Target, an aminoacyl-tRNA hydrolase from the Terrabacteria group: MYAYVLVRTDISLAQQIVQVGHACLEAGRWFVWPDTPCNLVVLSVANVSDLQAAIERIQLAEVRIALFYEPDHQLGLTAACTEPISGAFRRLFRRFPLWNTDGASSARGPPHPVFS

Starting binder, a 125-residue nanobody: EVQLLESGGGLVQPGGSLRLSCAASGRASSSLLMGWFRQAPGKGREFVATIVSSRSTTYYGDSVKGRFTISRDNSKNTAYLQMNSLRAEDTAVYYCAAALAITQVVSDSIFYTYWGQGTQVTVSS

Co-folded model of the target and the binder:
């Protein structure tokens, strides 16, 4: 089982971490969670418009999703976390980049030119 | 294609009661949120009530709290709004709304994906 988090990256890194946490807490409140650990995947979206479009697409695929609306600092809709899903439903999420701190440059493979 | 079908509107005297129904079909039948908004002539859309199917948690607009009760029959994918102690200011078109998404801001209409065509409620002497 996999739960997918989408978080806006047009907010500070500290806010991104907090907003992911909020979305997960909302998902934990509303969805039935498996007894075994559920895999959590954190994905990036560029801004609120892209997040809204993703949420609409996810709902059209009949996947339920918990949203977090941040009232502080007028941030608005910042993150969302799906119900636990498996199988073919997971393909919907391949279009989103994994969240990371290194910015837009594509990750190189594990290059170790000195000792590899 | 109709995803939400409202019924039960009509004319009622002040202090009277009315029950609205909203049946979900197709993609809307999987909705986590089902509820109502209303719009009086020349006014904006006002949140009335919503229910969360997974927990039977209910939310009400301040103007209807204590007078209206929302419920849901999950076997029929149908929500009900029991409206008691009706007042002239309750006169509006009532729109059923639904979503597979849930927020802590359930009163904002932007978060609802499916909408009914509306049913008229008129409270008049």
């Amino acid at each position: 089982m996999y739960a997918y988090v989408l978080v806006r990256t047009d907010i500070s890194l500290a806010q991104q971490i907090v907003q992911v946490g909020h979305a997960c807490l909302e998902a934990g409140r509303w969805f039935v969670w498996p007894d075994t650990p559920c895999n959590l995947v954190v994905l990036s979206v560029a801004n609120v418009s892209d997040l809204q479009a993703a949420i609409e697409r996810i709902q059209l695929a009949e996947v339920r999703i918990a949203l977090f609306y941040e009232p502080d600092h007028q941030l608005g809709l910042t993150a969302a976390c799906t119900e636990p899903i498996s199988g073919a439903f997971r393909r919907l999420f391949r279009r989103f980049p994994l969240w990371n701190t290194d910015g837009a440059s594509s990750a190189r493979g594990p290059p170790h030119p000195v000792f590899s | 294609e109709v995803q939400l079908l409202e019924s039960g509107g009509g004319l009622v005297q002040p202090g009277g009661s009315l029950r609205l129904s909203c049946a979900a079909s197709g993609r809307a039948s999987s909705s986590l949120l089902m509820g109502w908004f209303r719009q009086a002539p020349g006014k904006g859309r006002e949140f009335v009530a919503t229910i969360v199917s997974s927990r039977s948690t209910t939310y009400y607009g301040d103007s209807v709290k204590g007078r209206f009760t929302i419920s849901r029959d999950n076997s029929k994918n149908t929500a009900y709004l029991q409206m008691n102690s009706l007042r002239a200011e309750d006169t509006a078109v009532y729109y059923c709304a639904a979503a597979l998404a849930i927020t802590q801001v359930v009163s904002d209409s932007i978060f609802y994906t499916y909408w009914g065509q509306g049913t008229q409620v008129t409270v008049s002497s």

The site spans target strand residues Ile65, Ala66, Leu67, Tyr69 and Leu77, helical residues including Arg29, Trp30 and Gln59, and loop residues including Glu62 and Arg64. The binder's CDR3 pairs with the strand through backbone hydrogen bonds, CDR2 lies against target Trp30, and CDR1 reaches the loops. Numbering is sequential along each chain, not by an antibody scheme.

All structures and outcomes come from comparing computed models, not from measurement. Each trial alters the template, the best design up to that point.

## Trial 1: position 103

When Thr103→Phe is introduced into the starting binder, predicted binding improves. This CDR3 residue keeps its contact with target Leu67 and now also reaches target Tyr69, while binder Phe111 gains packing against target Gln52 and Ile55. The added nonpolar coverage probably outweighs small losses elsewhere, including binder Ser30's hydrogen bond to target Arg64. The variant becomes the template.

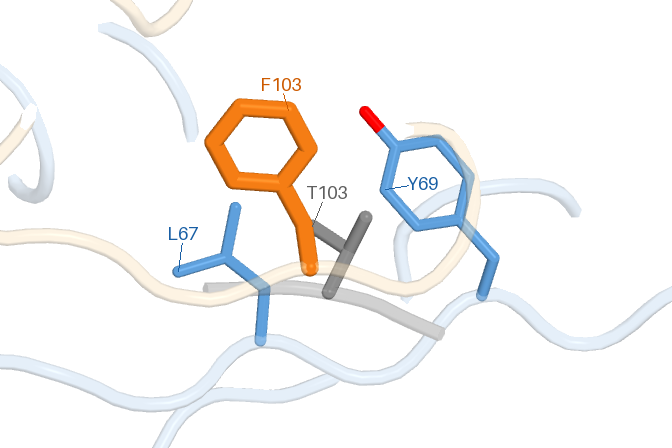
Thr103→Phe beside target Leu67 and Tyr69, with the old side chain gray, the new one orange and target residues blue. Here and below, any dashes link polar atoms that lie close in one sampled model; some don't hold up in repeat predictions, and the text doesn't count them.

## Trial 2: positions 27, 30, 55 and 110

Together, Arg27→Asn + Ser30→His + Arg55→Tyr + Ile110→Ser reduce predicted binding. Asn27 exchanges a salt bridge with target Glu62 for a neutral hydrogen bond, and Ser110 loses a marginal contact with target Gln52. His30 and Tyr55 largely reproduce the old contacts. The lost charge pair is a plausible cause, though not isolated here. The template stands.

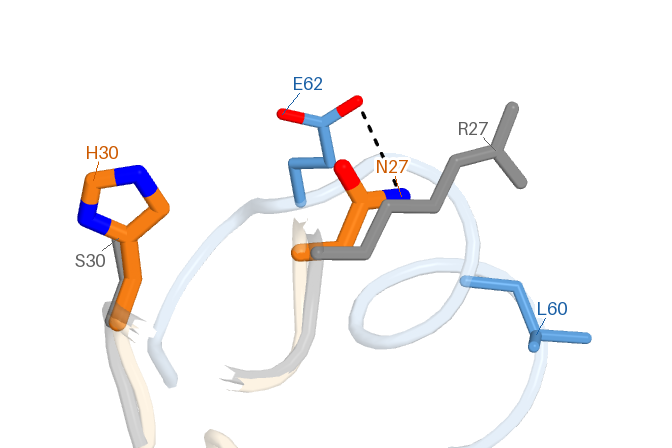
Arg27→Asn and Ser30→His with target Leu60 and Glu62.

## Trial 3: positions 27, 100, 103 and 111

With Arg27→Lys + Leu100→Ile + Phe103→Trp + Phe111→Tyr in place, the binder is predicted to bind far more loosely. No reliable bound arrangement emerges, so the new contacts cannot be assessed. All four original residues touch the target, with Leu100 lying against target Gln59, Glu62 and Arg64. Chemically conservative replacements can evidently be disruptive in combination, and the set is discarded.

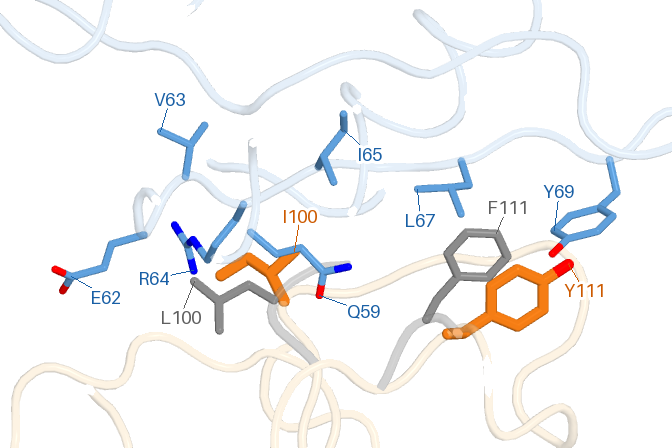
Leu100→Ile and Phe111→Tyr laid onto the template's pose, near target Gln59, Arg64, Leu67 and Tyr69.

## Trial 4: position 102

The modelled interaction between the target and the Ile102→Tyr variant suffers greatly. In CDR3, Ile102 packs against target Trp30 and Ala66 while its backbone pairs with target Ile65 and Leu67. Tyrosine preserves the pairing and the Trp30 contact but loses Ala66, suggesting that a long, polar-tipped ring fits this space poorly. Ile102 stays.

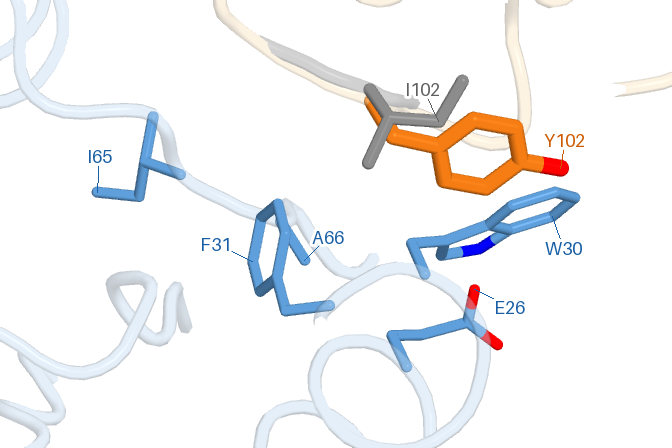
Ile102→Tyr among target Glu26, Trp30, Phe31, Ile65 and Ala66.

## Trial 5: positions 27, 102, 108 and 114

When Arg27→Tyr + Ile102→Leu + Asp108→Glu + Tyr114→Trp enter the template, predicted binding declines sharply. Tyr27 cannot form the salt bridge with target Glu62, and Leu102, like tyrosine before it, misses target Ala66. Glu108 remains peripheral, while Trp114 gains packing on target Gln59. Either loss could account for the decline, and none of the replacements is kept.

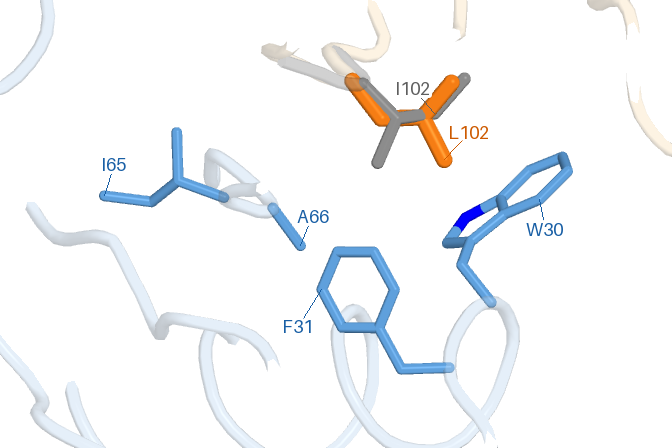
Ile102→Leu with target Trp30, Phe31, Ile65 and Ala66.

## Trial 6: position 55

Arg55→Tyr essentially leaves predicted binding as it was. Both side chains at this CDR2 position lie against target Trp30 and hydrogen-bond to the backbone of target Arg29. Tyrosine removes a positive charge close to that arginine, but with no evident benefit, so the template keeps Arg55.

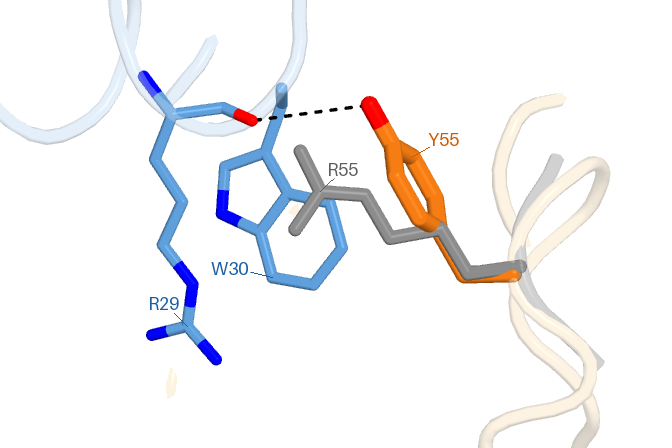
Arg55→Tyr beside target Arg29 and Trp30.

## Trial 7: position 27

Once it carries Arg27→Tyr, the binder is expected to hold the target far more loosely. Tyrosine still contacts and hydrogen-bonds to target Glu62, but the salt bridge disappears, and binder Thr113 loses its contacts with target Gln59 and Leu60. A neutral donor appears to be a poor substitute for the charge pair, consistent with trials 2 and 5. Arg27 is retained.

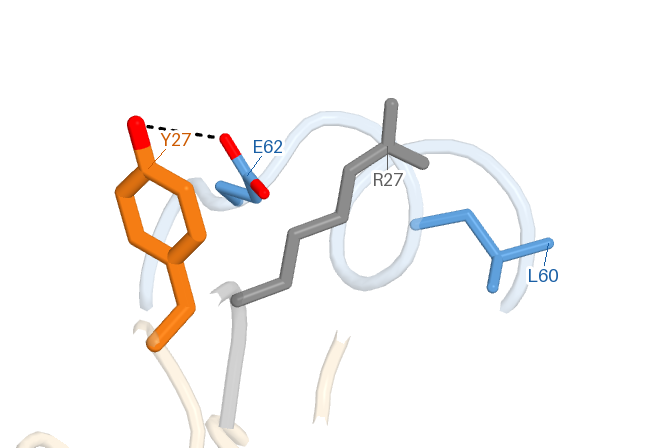
Arg27→Tyr near target Leu60 and Glu62.

## Trial 8: position 113

The computed interaction between the target and the Thr113→Val variant benefits. Replacing the hydroxyl with a methyl group sacrifices a hydrogen bond to target Gln59, but preserves packing on target Gln59 and Leu60 and extends it to Glu56. This helix face seems to reward nonpolar contact from CDR3 more than that bond. The variant becomes the template.

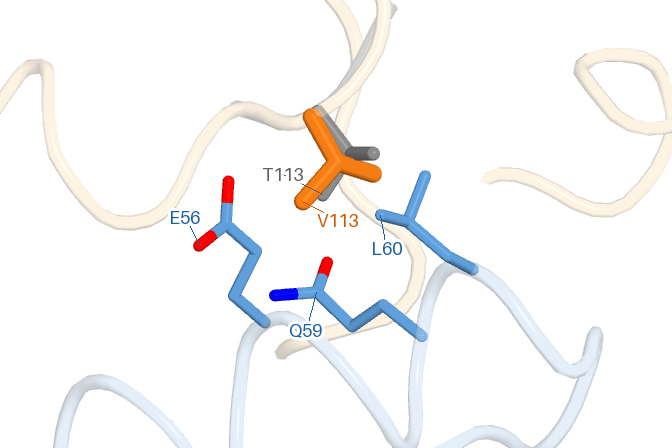
Thr113→Val against target Glu56, Gln59 and Leu60.

## Trial 9: positions 29, 30, 103 and 111

When Ser29→Asp + Ser30→Lys + Phe103→Val + Phe111→Tyr are introduced, predicted binding improves. Where serine only grazed target Arg64, Lys30 packs along it, hydrogen-bonds to the backbone of target Glu62 and forms a salt bridge with target Glu83. Asp29 makes no stable contact. Val103 still covers target Leu67, and Tyr111 retains target Leu67 and Leu77 while losing Gln52 and Ile55.

Lys30 offers the likeliest explanation, although no trial tests it alone. All four replacements pass into the template.

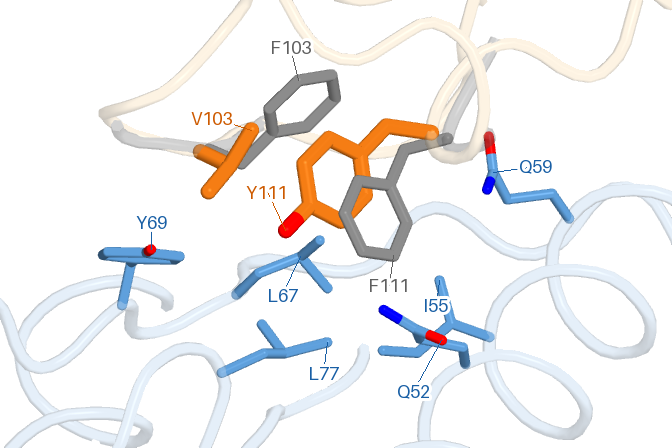
Phe111→Tyr and Phe103→Val near target Gln52, Ile55, Leu67, Tyr69 and Leu77.

## Trial 10: position 105

Val105→Met has essentially no effect on predicted binding. Both residues rest on target Tyr69, and the longer methionine finds no additional partner. Extra reach appears to offer little at this part of CDR3, and Val105 remains.

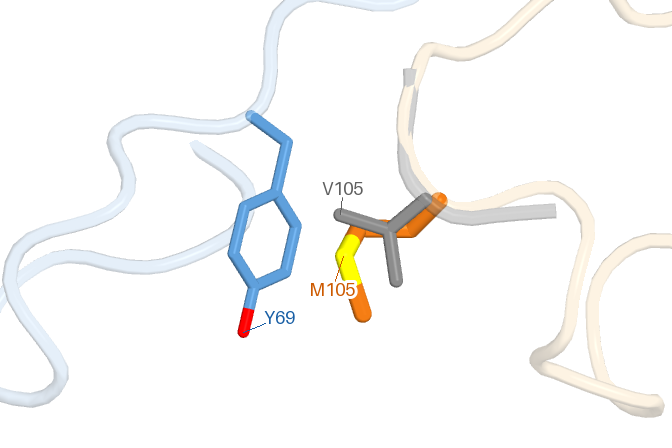
Val105→Met beside target Tyr69.

## Trial 11: positions 103, 110, 111 and 113

With Val103→Ile + Ile110→Pro + Tyr111→Phe + Val113→Asn, the binder is predicted to bind much more weakly. The model cannot place it with confidence, leaving the cause unresolved. Proline could constrain CDR3 where Ile110 met target Gln52, and asparagine puts a polar group where Val113 lay against the target helix. The template is unchanged.

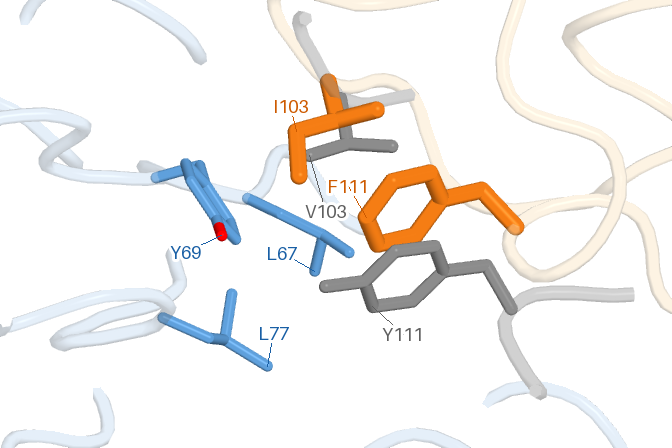
Tyr111→Phe and Val103→Ile with target Leu67, Tyr69 and Leu77.

## Trial 12: position 55

The modelled interaction between the target and the Arg55→Lys variant is largely unaffected. Lysine drops the hydrogen bond to the backbone of target Arg29 but still lies against target Trp30. Arginine, tyrosine and lysine all share that packing, which suggests that the identity of the terminal group matters little. Arg55 stays.

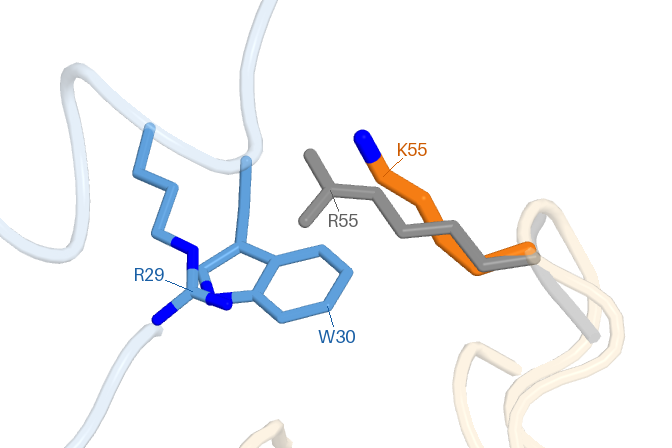
Arg55→Lys next to target Arg29 and Trp30.

## Trial 13: position 111

When Tyr111→Leu is made in the template, predicted binding declines. The binder's backbone still hydrogen-bonds to target Gln59, but the side chain no longer packs on target Leu67 and Leu77. Hydrophobicity alone seems insufficient without the reach of an aromatic ring. Tyr111 is kept.

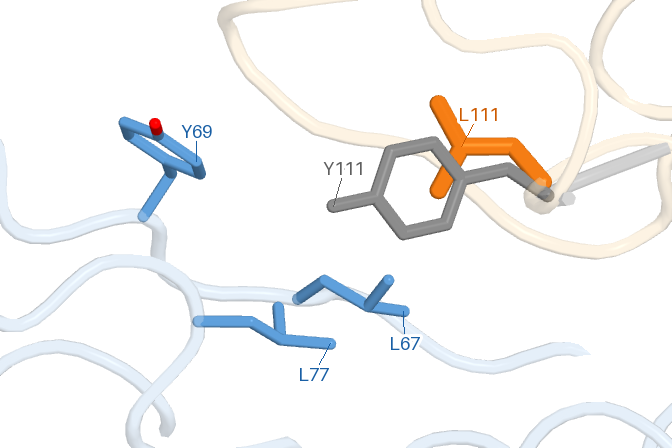
Tyr111→Leu with target Leu67, Tyr69 and Leu77.

## Trial 14: position 113

Val113→Asn greatly reduces predicted binding. Asparagine touches target Gln59 but gives up target Glu56 and Leu60, without gaining a hydrogen bond. The order valine, threonine, asparagine suggests a preference for compact, nonpolar side chains here, and this replacement may have contributed to the result of trial 11. The template retains Val113.

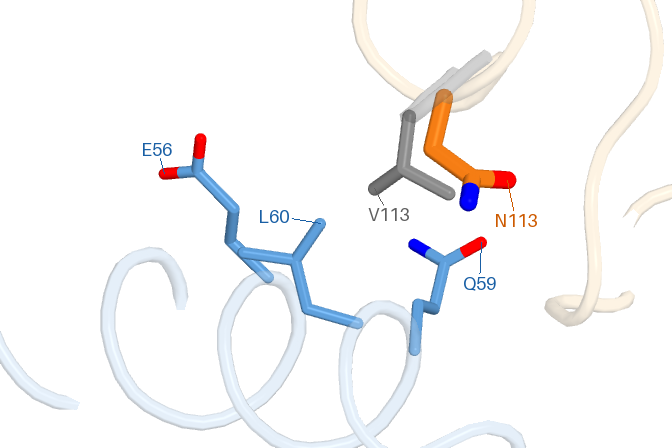
Val113→Asn against target Glu56, Gln59 and Leu60.

## Trial 15: position 114

With Tyr114→Phe in place, the binder is expected to bind about as before. Tyrosine only brushes target Gln59 and Leu60, and phenylalanine only the latter. The hydroxyl apparently contributes little at this edge of the interface, and the replacement is not carried forward.

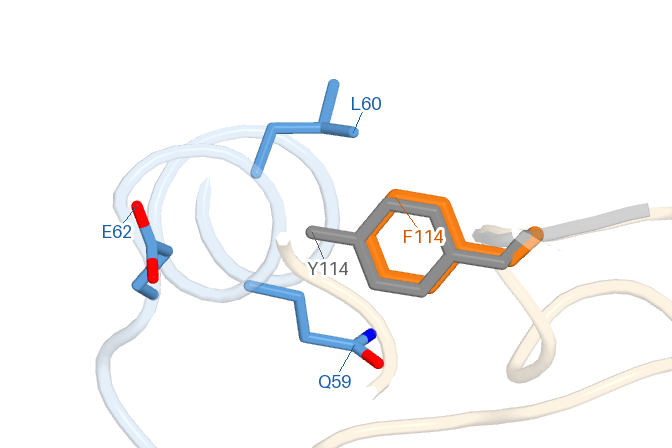
Tyr114→Phe near target Gln59, Leu60 and Glu62.

## Trial 16: position 99

The computed interaction between the target and the Ala99→Pro variant suffers severely. Ala99 has little contact with target Gln59 and proline has none that persists, yet the whole binder shifts. Binder Arg27 moves from target Glu62 to Glu56, Lys30 loses its bond to the target Glu62 backbone, and Leu32 leaves target Phe31. Proline probably distorts the backbone leading into the strand-pairing segment of CDR3. Ala99 stays.

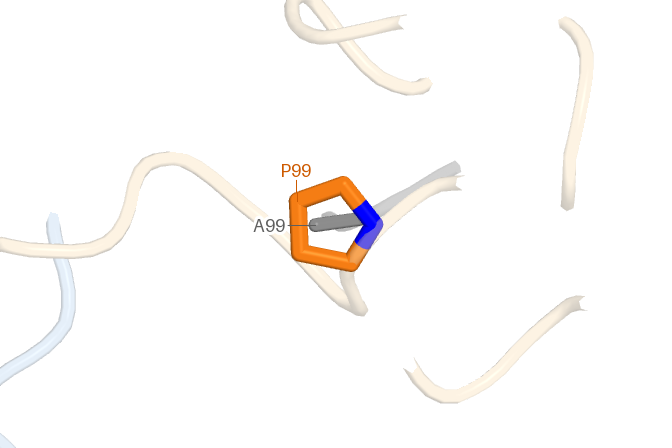
Ala99→Pro, with the template laid onto the variant's pose.

## Trial 17: position 111

When Tyr111→Glu is introduced, predicted binding falls steeply. Like leucine, glutamate keeps the backbone hydrogen bond to target Gln59 and loses the packing on target Leu67 and Leu77. The larger penalty may reflect the cost of placing a charge beside this nonpolar patch. The template is unchanged.

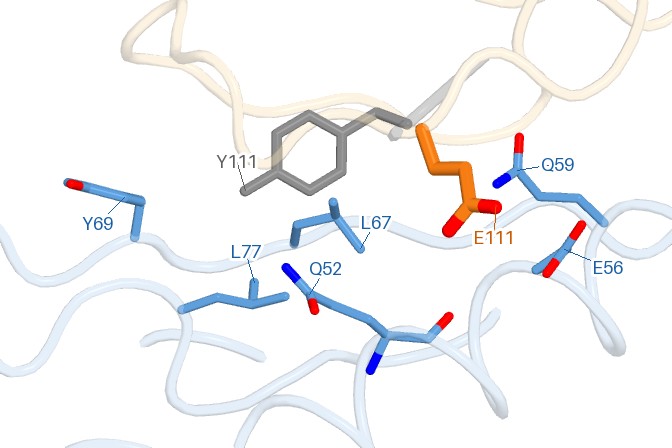
Tyr111→Glu near target Glu56, Gln59, Leu67 and Leu77.

## Trial 18: positions 30, 31, 103 and 111

Collectively, Lys30→Arg + Ser31→Ile + Val103→Thr + Tyr111→Phe leave predicted binding about where it was. Arg30 reproduces lysine's contacts, including the salt bridge with target Glu83, though its charge lies close to target Arg64. Ile31 has no lasting contact, Thr103 still meets target Leu67, and Phe111 covers target Leu67 and Leu77. Preserving these contacts probably explains the even result, and the template stands.

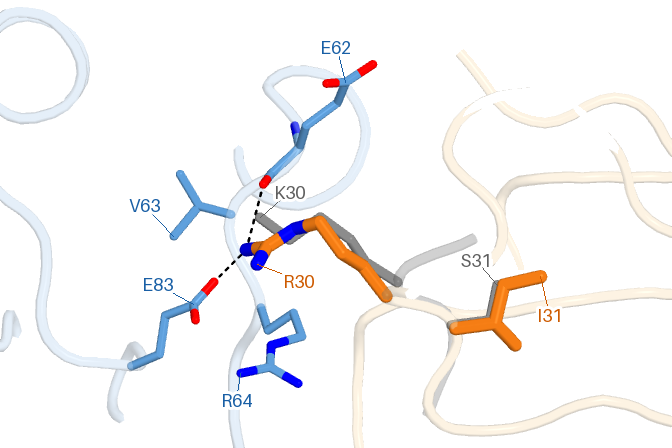
Lys30→Arg and Ser31→Ile with target Glu62, Val63, Arg64 and Glu83.

## Resulting design and site requirements

The best design overall is the template from trial 9: EVQLLESGGGLVQPGGSLRLSCAASGRADKSLLMGWFRQAPGKGREFVATIVSSRSTTYYGDSVKGRFTISRDNSKNTAYLQMNSLRAEDTAVYYCAAALAIVQVVSDSIYYVYWGQGTQVTVSS

It differs from the start by Ser29→Asp + Ser30→Lys + Thr103→Val + Phe111→Tyr + Thr113→Val. Its interface is modelled with confidence, and its predicted binding is far better than that of the starting binder.

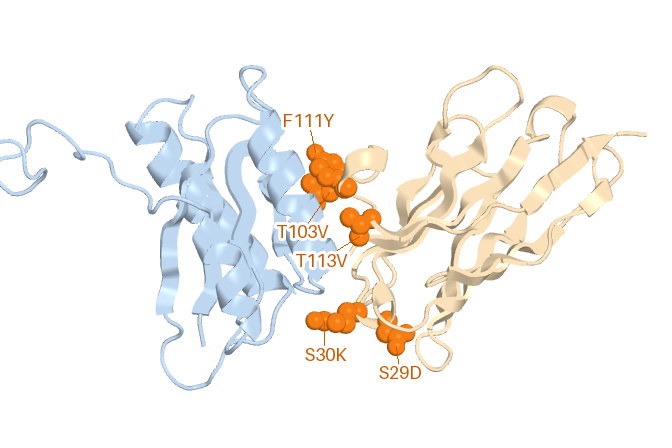
The whole final complex, with the target pale blue, the binder pale orange and side chains that differ from the start as orange spheres.

The predictions favor a CDR3 whose residues 100 to 102 run along target Gln59, Ile65 and Leu67, with isoleucine at 102 fitting against target Trp30 and Ala66. They also favor an aromatic ring at binder position 111 over target Leu67 and Leu77, and a compact nonpolar side chain at 113 against the helix bearing target Leu60. In CDR1, they favor arginine at 27 for target Glu62 and, less certainly, lysine or arginine at 30 for target Glu83.

Binder positions 55, 105 and 114 tolerate the replacements tested, and 103 accommodates several side chains that contact target Leu67. The models argue against proline at 99, tyrosine at 27 or 102, leucine or glutamate at 111, and asparagine at 113.